# Shaping a minibinder against a DUF222 protein

An arginine near the start of a short helix is the landmark of this site on a DUF222 domain-containing protein from Microbacteriaceae. A proline and several leucines lie beside it, and the wider site includes two tryptophans and further arginines.

Target sequence: MDDAGGTAGGDACEQLARVAERLAERTDEPHRFLRGLAWNCAGIRLDPRGLLDLARGGRNRFRGGGFRSEFDDGTTGQVRHFTGIAVAPVLIGESATRWAMRTVLRDPETSADHRLSIAALEFSAALREARIHPADAGAWIREHLATRAR

Starting minibinder, 88 residues: NSDDEEELFEQIEELFDWVDNDGDDSYELYKDFNIDDDDDYDDSLSPSELAFVEILRKMKDAGYSKKDFIYAYALFMLNNDDDDDDDQ

In silico complex, binder last:
């Protein structure tokens, strides 16, 4: 046991970025990348059970840390939240994803979770529309989500 | 909007097929996506997941609309939120 609380106790945003970088070495297809990211970061399974995992919100595999204050409400589920919302358009479509955000999650528009959801949808759309590539995803995550020094 | 309803319904039908085939859990699919060599893959369904699949099957047999399946999925989400102890 090398770390107190395991590897999830450190910089979860950096962990997310590193997973994205390693996954990009294995695929350059955006849908496969988003599925792989959600599987590795939130345990949303690649077979049809992923539909059920998405509904349950996934697993909290990388506990908090390293996110900008606008995405950080003191809880530890940011990676799970981000990757789940980012993959949802692939599994259920963007319209259904936005509908679920409004009617099921119902996060206030001023909340950290809502802002993180919007960032996840932007990330997802950018990949699916080829405005960024999987190889760019790690940099995107660090630029848009990671806390900045001072 | 009807494309998103069709997409969800197709995913539900794939879930039926997966269950009917005793969870064909091809590890070949996961090999391309695993970052670590630790393959802690669980190929089972929980009791709540099994119950939900059964409800969806009864709805399909009764001829429920694709929109009804979307509502059922939303209810599953509401009834299964917060499975860990994250604080708000």
């Amino acid at each position: 046991m090398d770390d107190a609380g395991g590897t999830a106790g450190g910089d979860a945003c950096e962990q997310l970025a590193r997973v994205a970088e390693r996954l990009a070495e294995r695929t350059d297809e955006p849908h496969r990348f988003l599925r792989g990211l959600a599987w590795n970061c939130a345990g949303i399974r690649l077979d049809p059970r992923g539909l059920l995992d998405l509904a349950r919100g996934g697993r909290n595999r990388f506990r908090g840390g390293g996110f900008r204050s606008e995405f950080d409400d003191g809880t530890t589920g940011q990676v799970r939240h981000f990757t789940g919302i980012a993959v949802a358009p692939v599994l259920i479509g963007e319209s259904a994803t936005r509908w679920a955000m409004r009617t099921v999650l119902r996060d206030p528009e001023t909340s950290a979770d809502h802002r993180l959801s919007i960032a996840a949808l932007e990330f997802s759309a950018a990949l699916r529309e080829a405005r960024i590539h999987p190889a760019d995803a790690g940099a995107w995550i660090r630029e848009h989500l990671a806390t900045r020094a001072r | 909007n009807s494309d998103d309803e069709e997409e969800l319904f197709e995913q539900i039908e794939e879930l039926f097929d997966w269950v009917d085939n005793d969870g064909d859990d091809s590890y070949e699919l996961y090999k391309d996506f695993n970052i670590d060599d630790d393959d802690d893959y669980d190929d089972s369904l929980s009791p709540s997941e099994l119950a939900f699949v059964e409800i969806l099957r009864k709805m399909k047999d009764a001829g429920y609309s694709k929109k009804d399946f979307i509502y059922a999925y939303a209810l599953f989400m509401l009834n299964n939120d917060d499975d860990d102890d994250d604080d708000q």

All structures and effects on binding described here come from computation rather than measurement. Each candidate carries binder mutations and is compared with the reference, the best design so far.

## The central loop and the flanking helices

Candidate 1 changes Asn34 to Ala and Leu45 to Phe in the binder's central loop. Asn34 hydrogen-bonds to target Trp39 and, through its backbone, Arg26; Leu45 rests on the landmark, target Arg49. The pair is computed to be unfavorable. No reliable pose emerges, so a lost hydrogen bond and crowding at Arg49 remain conjectures.

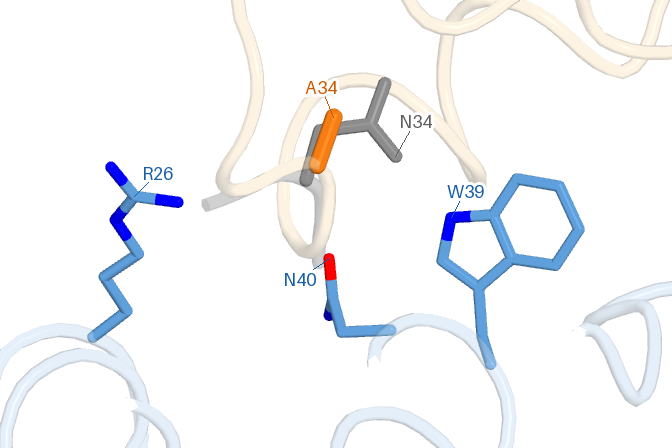
Asn34 to Ala, with the old side chain gray, the new one orange, and target Arg26, Trp39 and Asn40 blue. Dashes in these pictures mark polar contacts in a single prediction; the text follows the consensus of the predictions, so the two can differ.

Candidate 2 changes Asp4 to Ala, Tyr30 to Asp and Asp83 to Glu. Asp4 hydrogen-bonds to target Ser95, Tyr30 engages target Trp39, Leu46 and Asp47, and Asp83 grazes target Arg56. The computed effect is neutral, and the reference stays. Ala4 lies against target Ser95 and Ala96, while Asp30 forms a salt bridge with target Arg32; these gains may offset the lost ring.

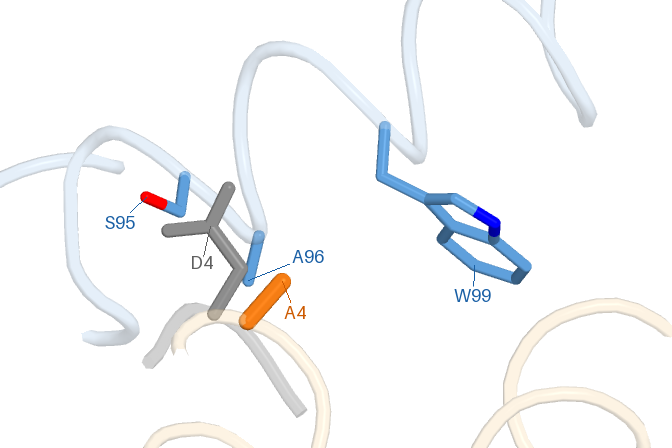
Asp4 to Ala beside target Ser95, Ala96 and Trp99, with the old binder laid onto the new pose.

Candidate 3 changes Asp32 to Leu in helix 2, where the aspartate only brushes target Arg26. This is computed to be favorable and becomes the reference. Leu32 hydrogen-bonds to Arg26 through its backbone, so the benefit may come from leucine's greater preference for helices, which could position the main chain.

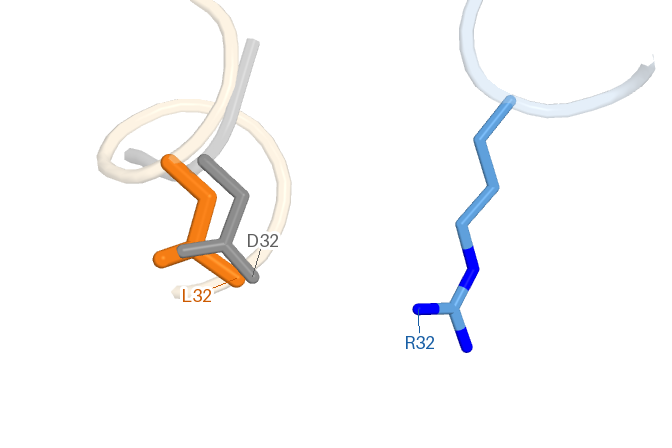
Asp32 to Leu, shown with target Arg32.

Candidate 4 changes Glu7 to Leu and Tyr73 to Glu. Glu7 skims the target around Ile92; Tyr73, in helix 4, lies against target Leu51, Ala55 and Ile92 and hydrogen-bonds to the backbone of the first two. The result is computed to be strongly unfavorable. Leu7 gains nonpolar contacts, but Glu73 loses the hydrogen bonds and probably pays for placing a charge against Leu51 and Ala55.

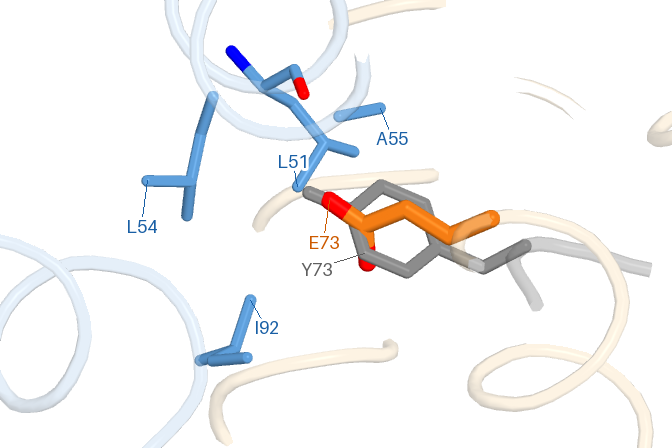
Tyr73 to Glu among target Leu51, Leu54, Ala55 and Ile92.

## Helix 2 and its surroundings

Candidate 5 changes Glu14 to Lys, Phe33 to Leu and Asn80 to His. Glu14 touches target Pro48, Phe33 sits among target Leu23, Thr27, Arg32 and Leu46, and Asn80 meets target Arg56. Together the mutations are computed to be strongly unfavorable. The pose is uncertain, and no single mutation can be blamed.

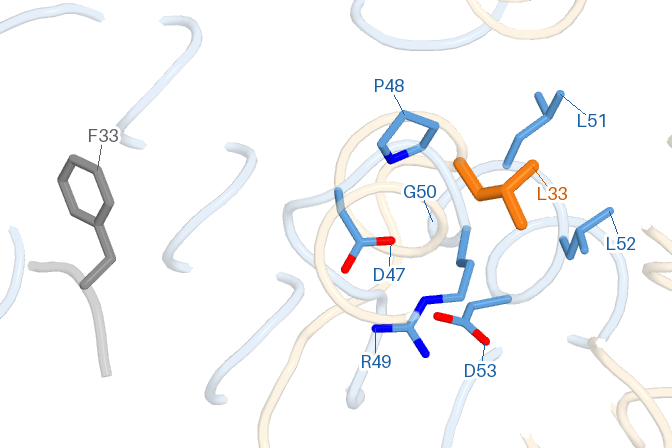
Phe33 to Leu, overlaid on the reference pose, with target Asp47 through Asp53.

Candidate 6 changes Asp3 to Glu and Phe33 to Met. Asp3 has no consistent partner, and Phe33 occupies the pocket just described. Computed to be favorable, both mutations are kept. Met33 retains target Thr27, Arg32 and Leu46, binder Ile35 gains a backbone hydrogen bond to target Arg22, and Glu3 grazes target Ser95. Flexible methionine may let the neighboring loop settle.

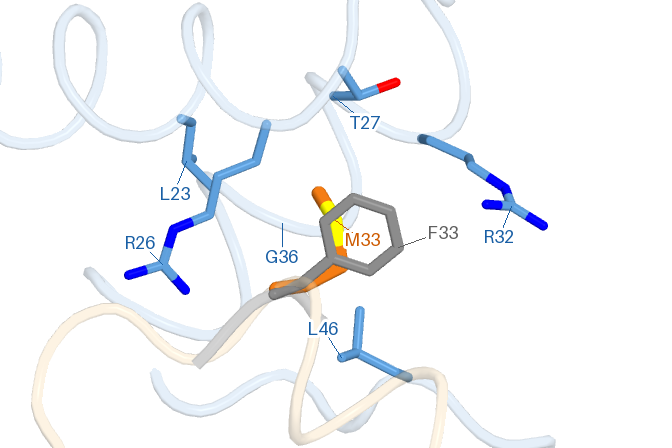
Phe33 to Met among target Leu23, Thr27, Arg32 and Leu46.

Candidate 7 changes Gln11 to Ala, Asp39 to Leu and Asp43 to Pro. Gln11 touches target Leu51 and Leu91, Asp39 pairs with target Arg61, and the Asp43 backbone hydrogen-bonds to target Arg49. The set is computed to be favorable and is carried forward. Both polar links disappear, but Ala11 still meets Leu51, and binder Leu8 and Asn34 regain target Ile92 and Trp39, respectively. Alanine may suit the nonpolar patch, and proline may stiffen the loop.

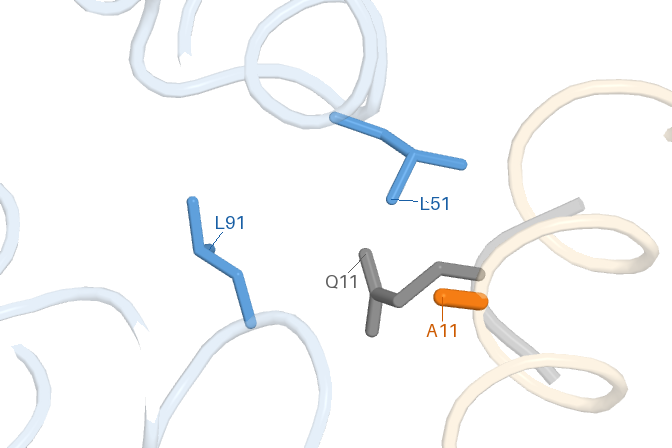
Gln11 to Ala beside target Leu51 and Leu91.

Candidate 8 revisits Tyr30 to Asp and Asp83 to Glu. Tyr30 covers target Trp39 and hydrogen-bonds to Leu46 and Asp47; Asp83 brushes target Arg80. The pair is computed to be strongly unfavorable, with no dependable pose. Both mutations were tolerated in candidate 2, so either Ala4 compensated there or the present reference relies more on the tyrosine.

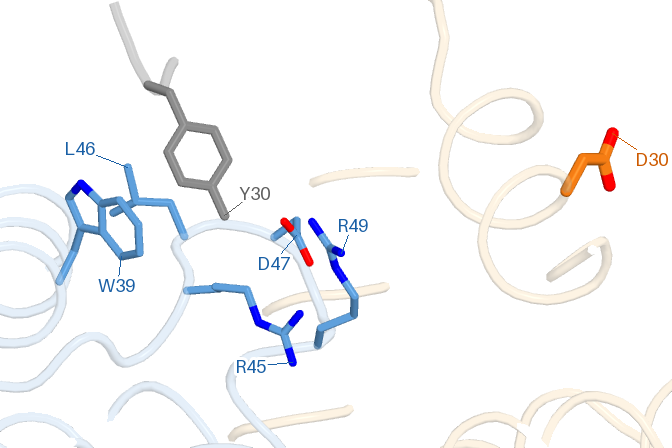
Tyr30 to Asp, overlaid on the reference pose, near target Trp39, Leu46 and Asp47.

Candidate 9 changes Leu15 to Val, Met33 to Ile and Phe52 to Tyr. Leu15 contacts target Pro48, Arg49 and Leu52, Met33 fills its pocket, and Phe52 also meets target Leu52. This combination is computed to be strongly unfavorable, and its placement is unresolved. Valine and isoleucine branch near the backbone, which may weaken the helices or spoil their fit.

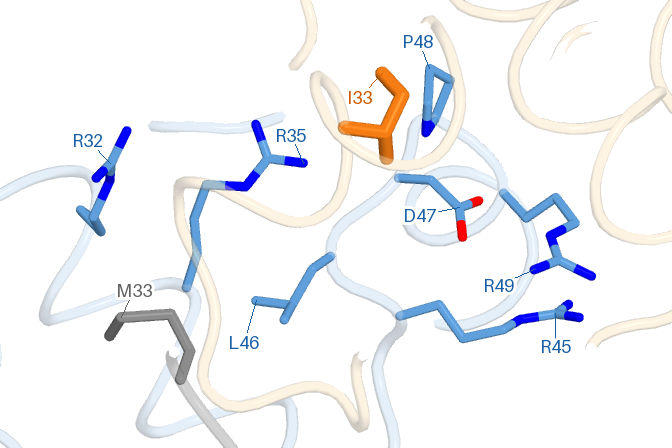
Met33 to Ile, overlaid on the reference pose, with target Arg32, Arg35 and Leu46.

Candidate 10 changes Leu29 to Gly, Leu32 to Phe and Leu78 to Phe. Leu29 touches target Arg32 and Leu46, Leu32 hydrogen-bonds to target Arg26, and Leu78 meets target Val104. The outcome is computed to be strongly unfavorable. Both phenylalanines keep their partners, whereas Gly29 has none. Glycine, which removes packing and loosens helices, is the likeliest cause.

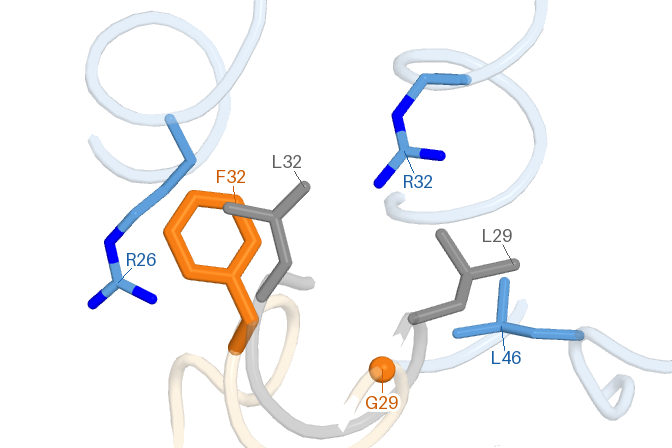
Leu32 to Phe and Leu29 to Gly near target Arg26, Arg32 and Leu46.

## Around the target's central helix

Candidate 11 changes Leu15 to Ser and Tyr73 to Ile. Leu15 covers target Pro48, Arg49 and Leu52, and Tyr73 covers target Leu51 and Ala55. The mutations are computed to be strongly unfavorable and yield no trustworthy pose. Serine probably leaves nonpolar surface bare, and isoleucine cannot supply tyrosine's hydrogen bond.

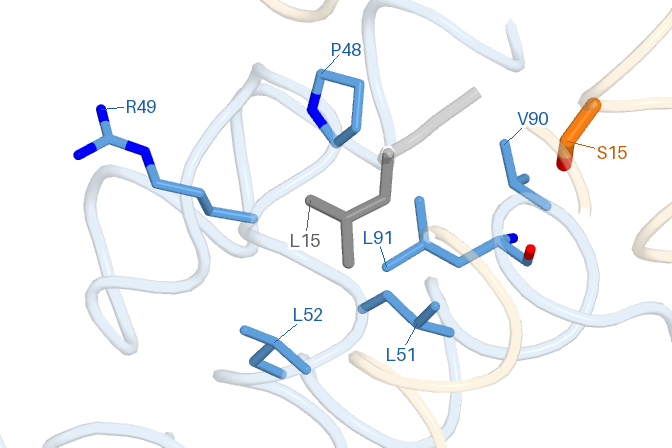
Leu15 to Ser, overlaid on the reference pose, near target Pro48, Arg49 and Leu52.

Candidate 12 changes two loop residues, Tyr41 to Arg and Asp85 to Glu. Tyr41 lightly touches target Asp47 and Arg49, as Asp85 does target Asn60 and Arg80. This pair is computed to be strongly unfavorable, leaving the pose uncertain. Such faint contacts do not explain the loss, though Arg41 might be repelled by target Arg49.

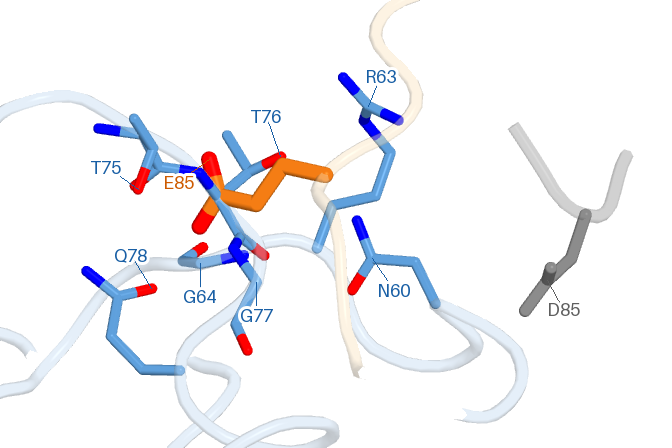
Asp85 to Glu, overlaid on the reference pose, near target Asn60, Arg63 and Thr76.

Candidate 13 changes Tyr41 to Trp and Glu49 to Ala. Tyr41 borders target Asp47 and Arg49, while Glu49, in helix 3, bridges target Arg45 and Arg56 close to the like-charged Asp53. The result is computed to be strongly unfavorable, without a reliable pose. Losing the salt bridges may outweigh any relief from repulsion, but position 41 could also be responsible.

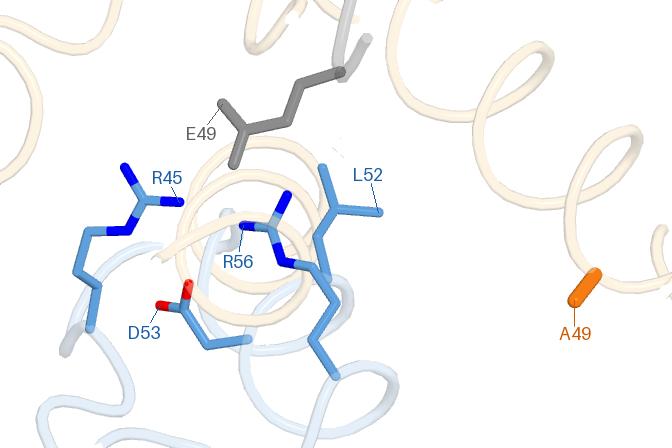
Glu49 to Ala, overlaid on the reference pose, near target Arg45, Asp53 and Arg56.

## The patch around target Ser95 and Trp99

Candidate 14 changes Asp4 to Ala and Ile70 to Ala. Asp4 hydrogen-bonds to target Ser95 and touches Ala96; Ile70 leans on target Trp99. The pair is computed to be favorable and becomes the reference. Both alanines now touch Trp99, and binder Glu7 gains hydrogen bonds to the backbone of target Glu94 and Ser95. Smaller side chains plausibly let Glu7 reach the exposed amides at the start of that target helix.

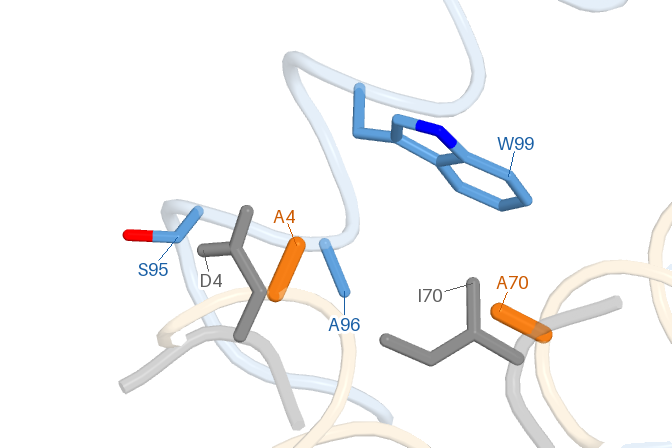
Asp4 to Ala and Ile70 to Ala beside target Ser95, Ala96 and Trp99.

Candidate 15 changes Glu3 to Ala, Glu7 to Asp and Glu14 to Asp. Glu3 hydrogen-bonds to target Ser95, Glu7 caps the target helix, and Glu14 grazes target Pro48. The computed effect is neutral, so the reference stands. Asp7 loses the cap, while Asp14 rests on Pro48 and binder Tyr73 regains its bond to target Ala55. The cap may be dispensable, or its loss compensated.

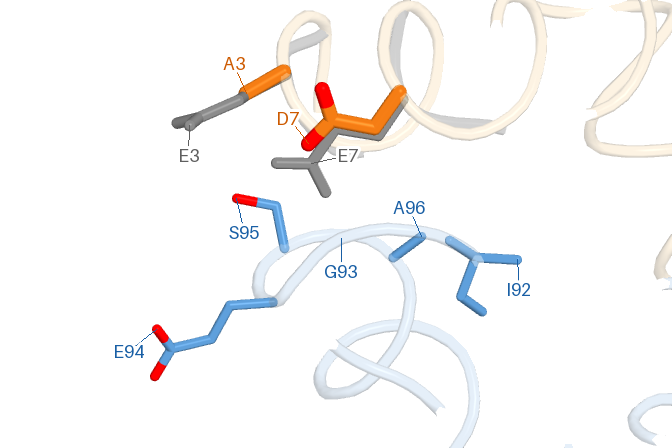
Glu7 to Asp and Glu3 to Ala beside target Ile92 through Ala96.

## The two ends of the central loop

Candidate 16 changes Ser44 to Lys and Leu45 to Phe. Both residues meet target Arg49, Ser44 through its backbone. The mutations are computed to be unfavorable. Those contacts persist, but binder Tyr30 no longer rests against target Asp47. Candidate 1 also carried Phe45, which suggests excess bulk, although lysine beside an arginine may contribute.

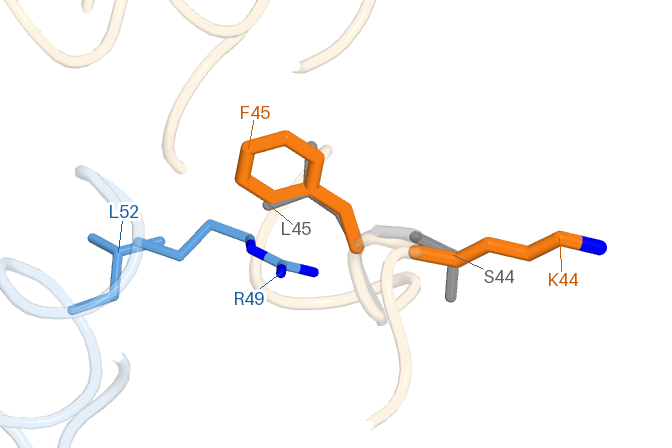
Leu45 to Phe and Ser44 to Lys near target Arg49 and Leu52.

Candidate 17 changes Ile35 to Val and Asn80 to His. Ile35 nestles among target Arg22, Leu23, Arg26 and Asn40, and Asn80 touches target Arg56. The pair is computed to be neutral and is not adopted. Of these contacts only Arg26 is lost. Tolerance of His80 suggests that candidate 5 suffered from its other mutations.

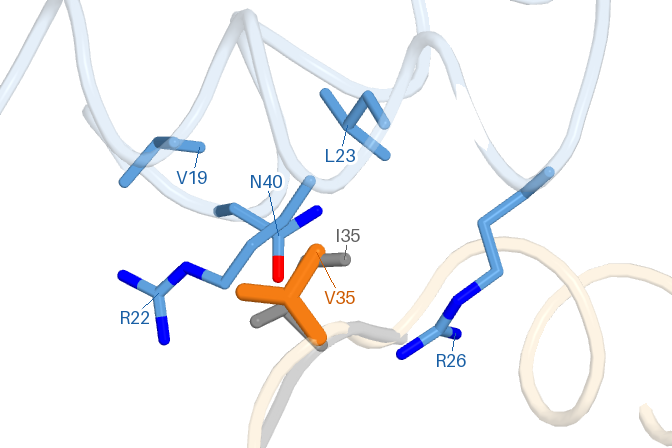
Ile35 to Val among target Arg22, Leu23, Arg26 and Asn40.

Candidate 18 changes Leu15 to Glu and Ile35 to Met. Leu15 lies on target Pro48, Arg49 and Leu52, and Ile35 by target Leu23 and Asn40. This is computed to be strongly unfavorable, with no settled pose. A charge probably suits the Leu15 site poorly, even near an arginine, although Met35 is not tested separately.

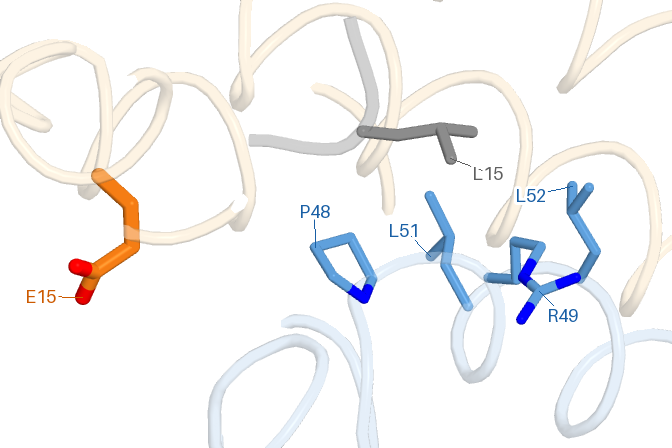
Leu15 to Glu, overlaid on the reference pose, near target Pro48, Arg49 and Leu52.

## The whole interface

Candidate 14 is the best design, with predicted binding far better than the start. It carries Asp3 to Glu, Asp4 to Ala, Gln11 to Ala, Asp32 to Leu, Phe33 to Met, Asp39 to Leu, Asp43 to Pro and Ile70 to Ala.

Final sequence: NSEAEEELFEAIEELFDWVDNDGDDSYELYKLMNIDDDLDYDPSLSPSELAFVEILRKMKDAGYSKKDFAYAYALFMLNNDDDDDDDQ

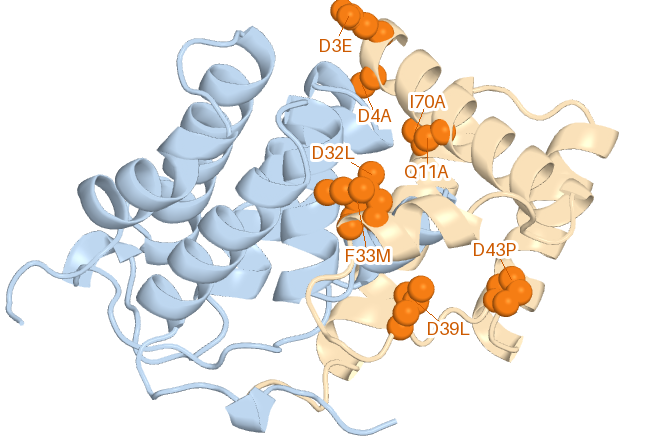
The final complex, with the target pale blue, the binder pale orange and side chains that differ from the start as orange spheres.

The predictions favor a binder that covers the target's central helix, from Pro48 to Ala55, with nonpolar and aromatic side chains: Leu15, Trp18, Leu45, Phe52, Tyr73 and Phe76. Around this core, they favor an acid at binder position 49 between target Arg45 and Arg56, and loop backbone that accepts hydrogen bonds from target Arg49.

On one flank, the preferred binder has Leu29 and Tyr30 against target Leu46, followed by helix-forming Leu32, flexible Met33, and isoleucine or valine at 35. On the other, it has small residues at 4 and 70 against target Trp99, and at 11 against target Leu51.

Most mutations are tested in groups, so individual assignments remain inferences. With that caution, the predictions argue against shortening or charging binder Leu15, replacing Tyr41 or Tyr73, putting glycine at 29, enlarging Leu45, or removing the charge of Glu49.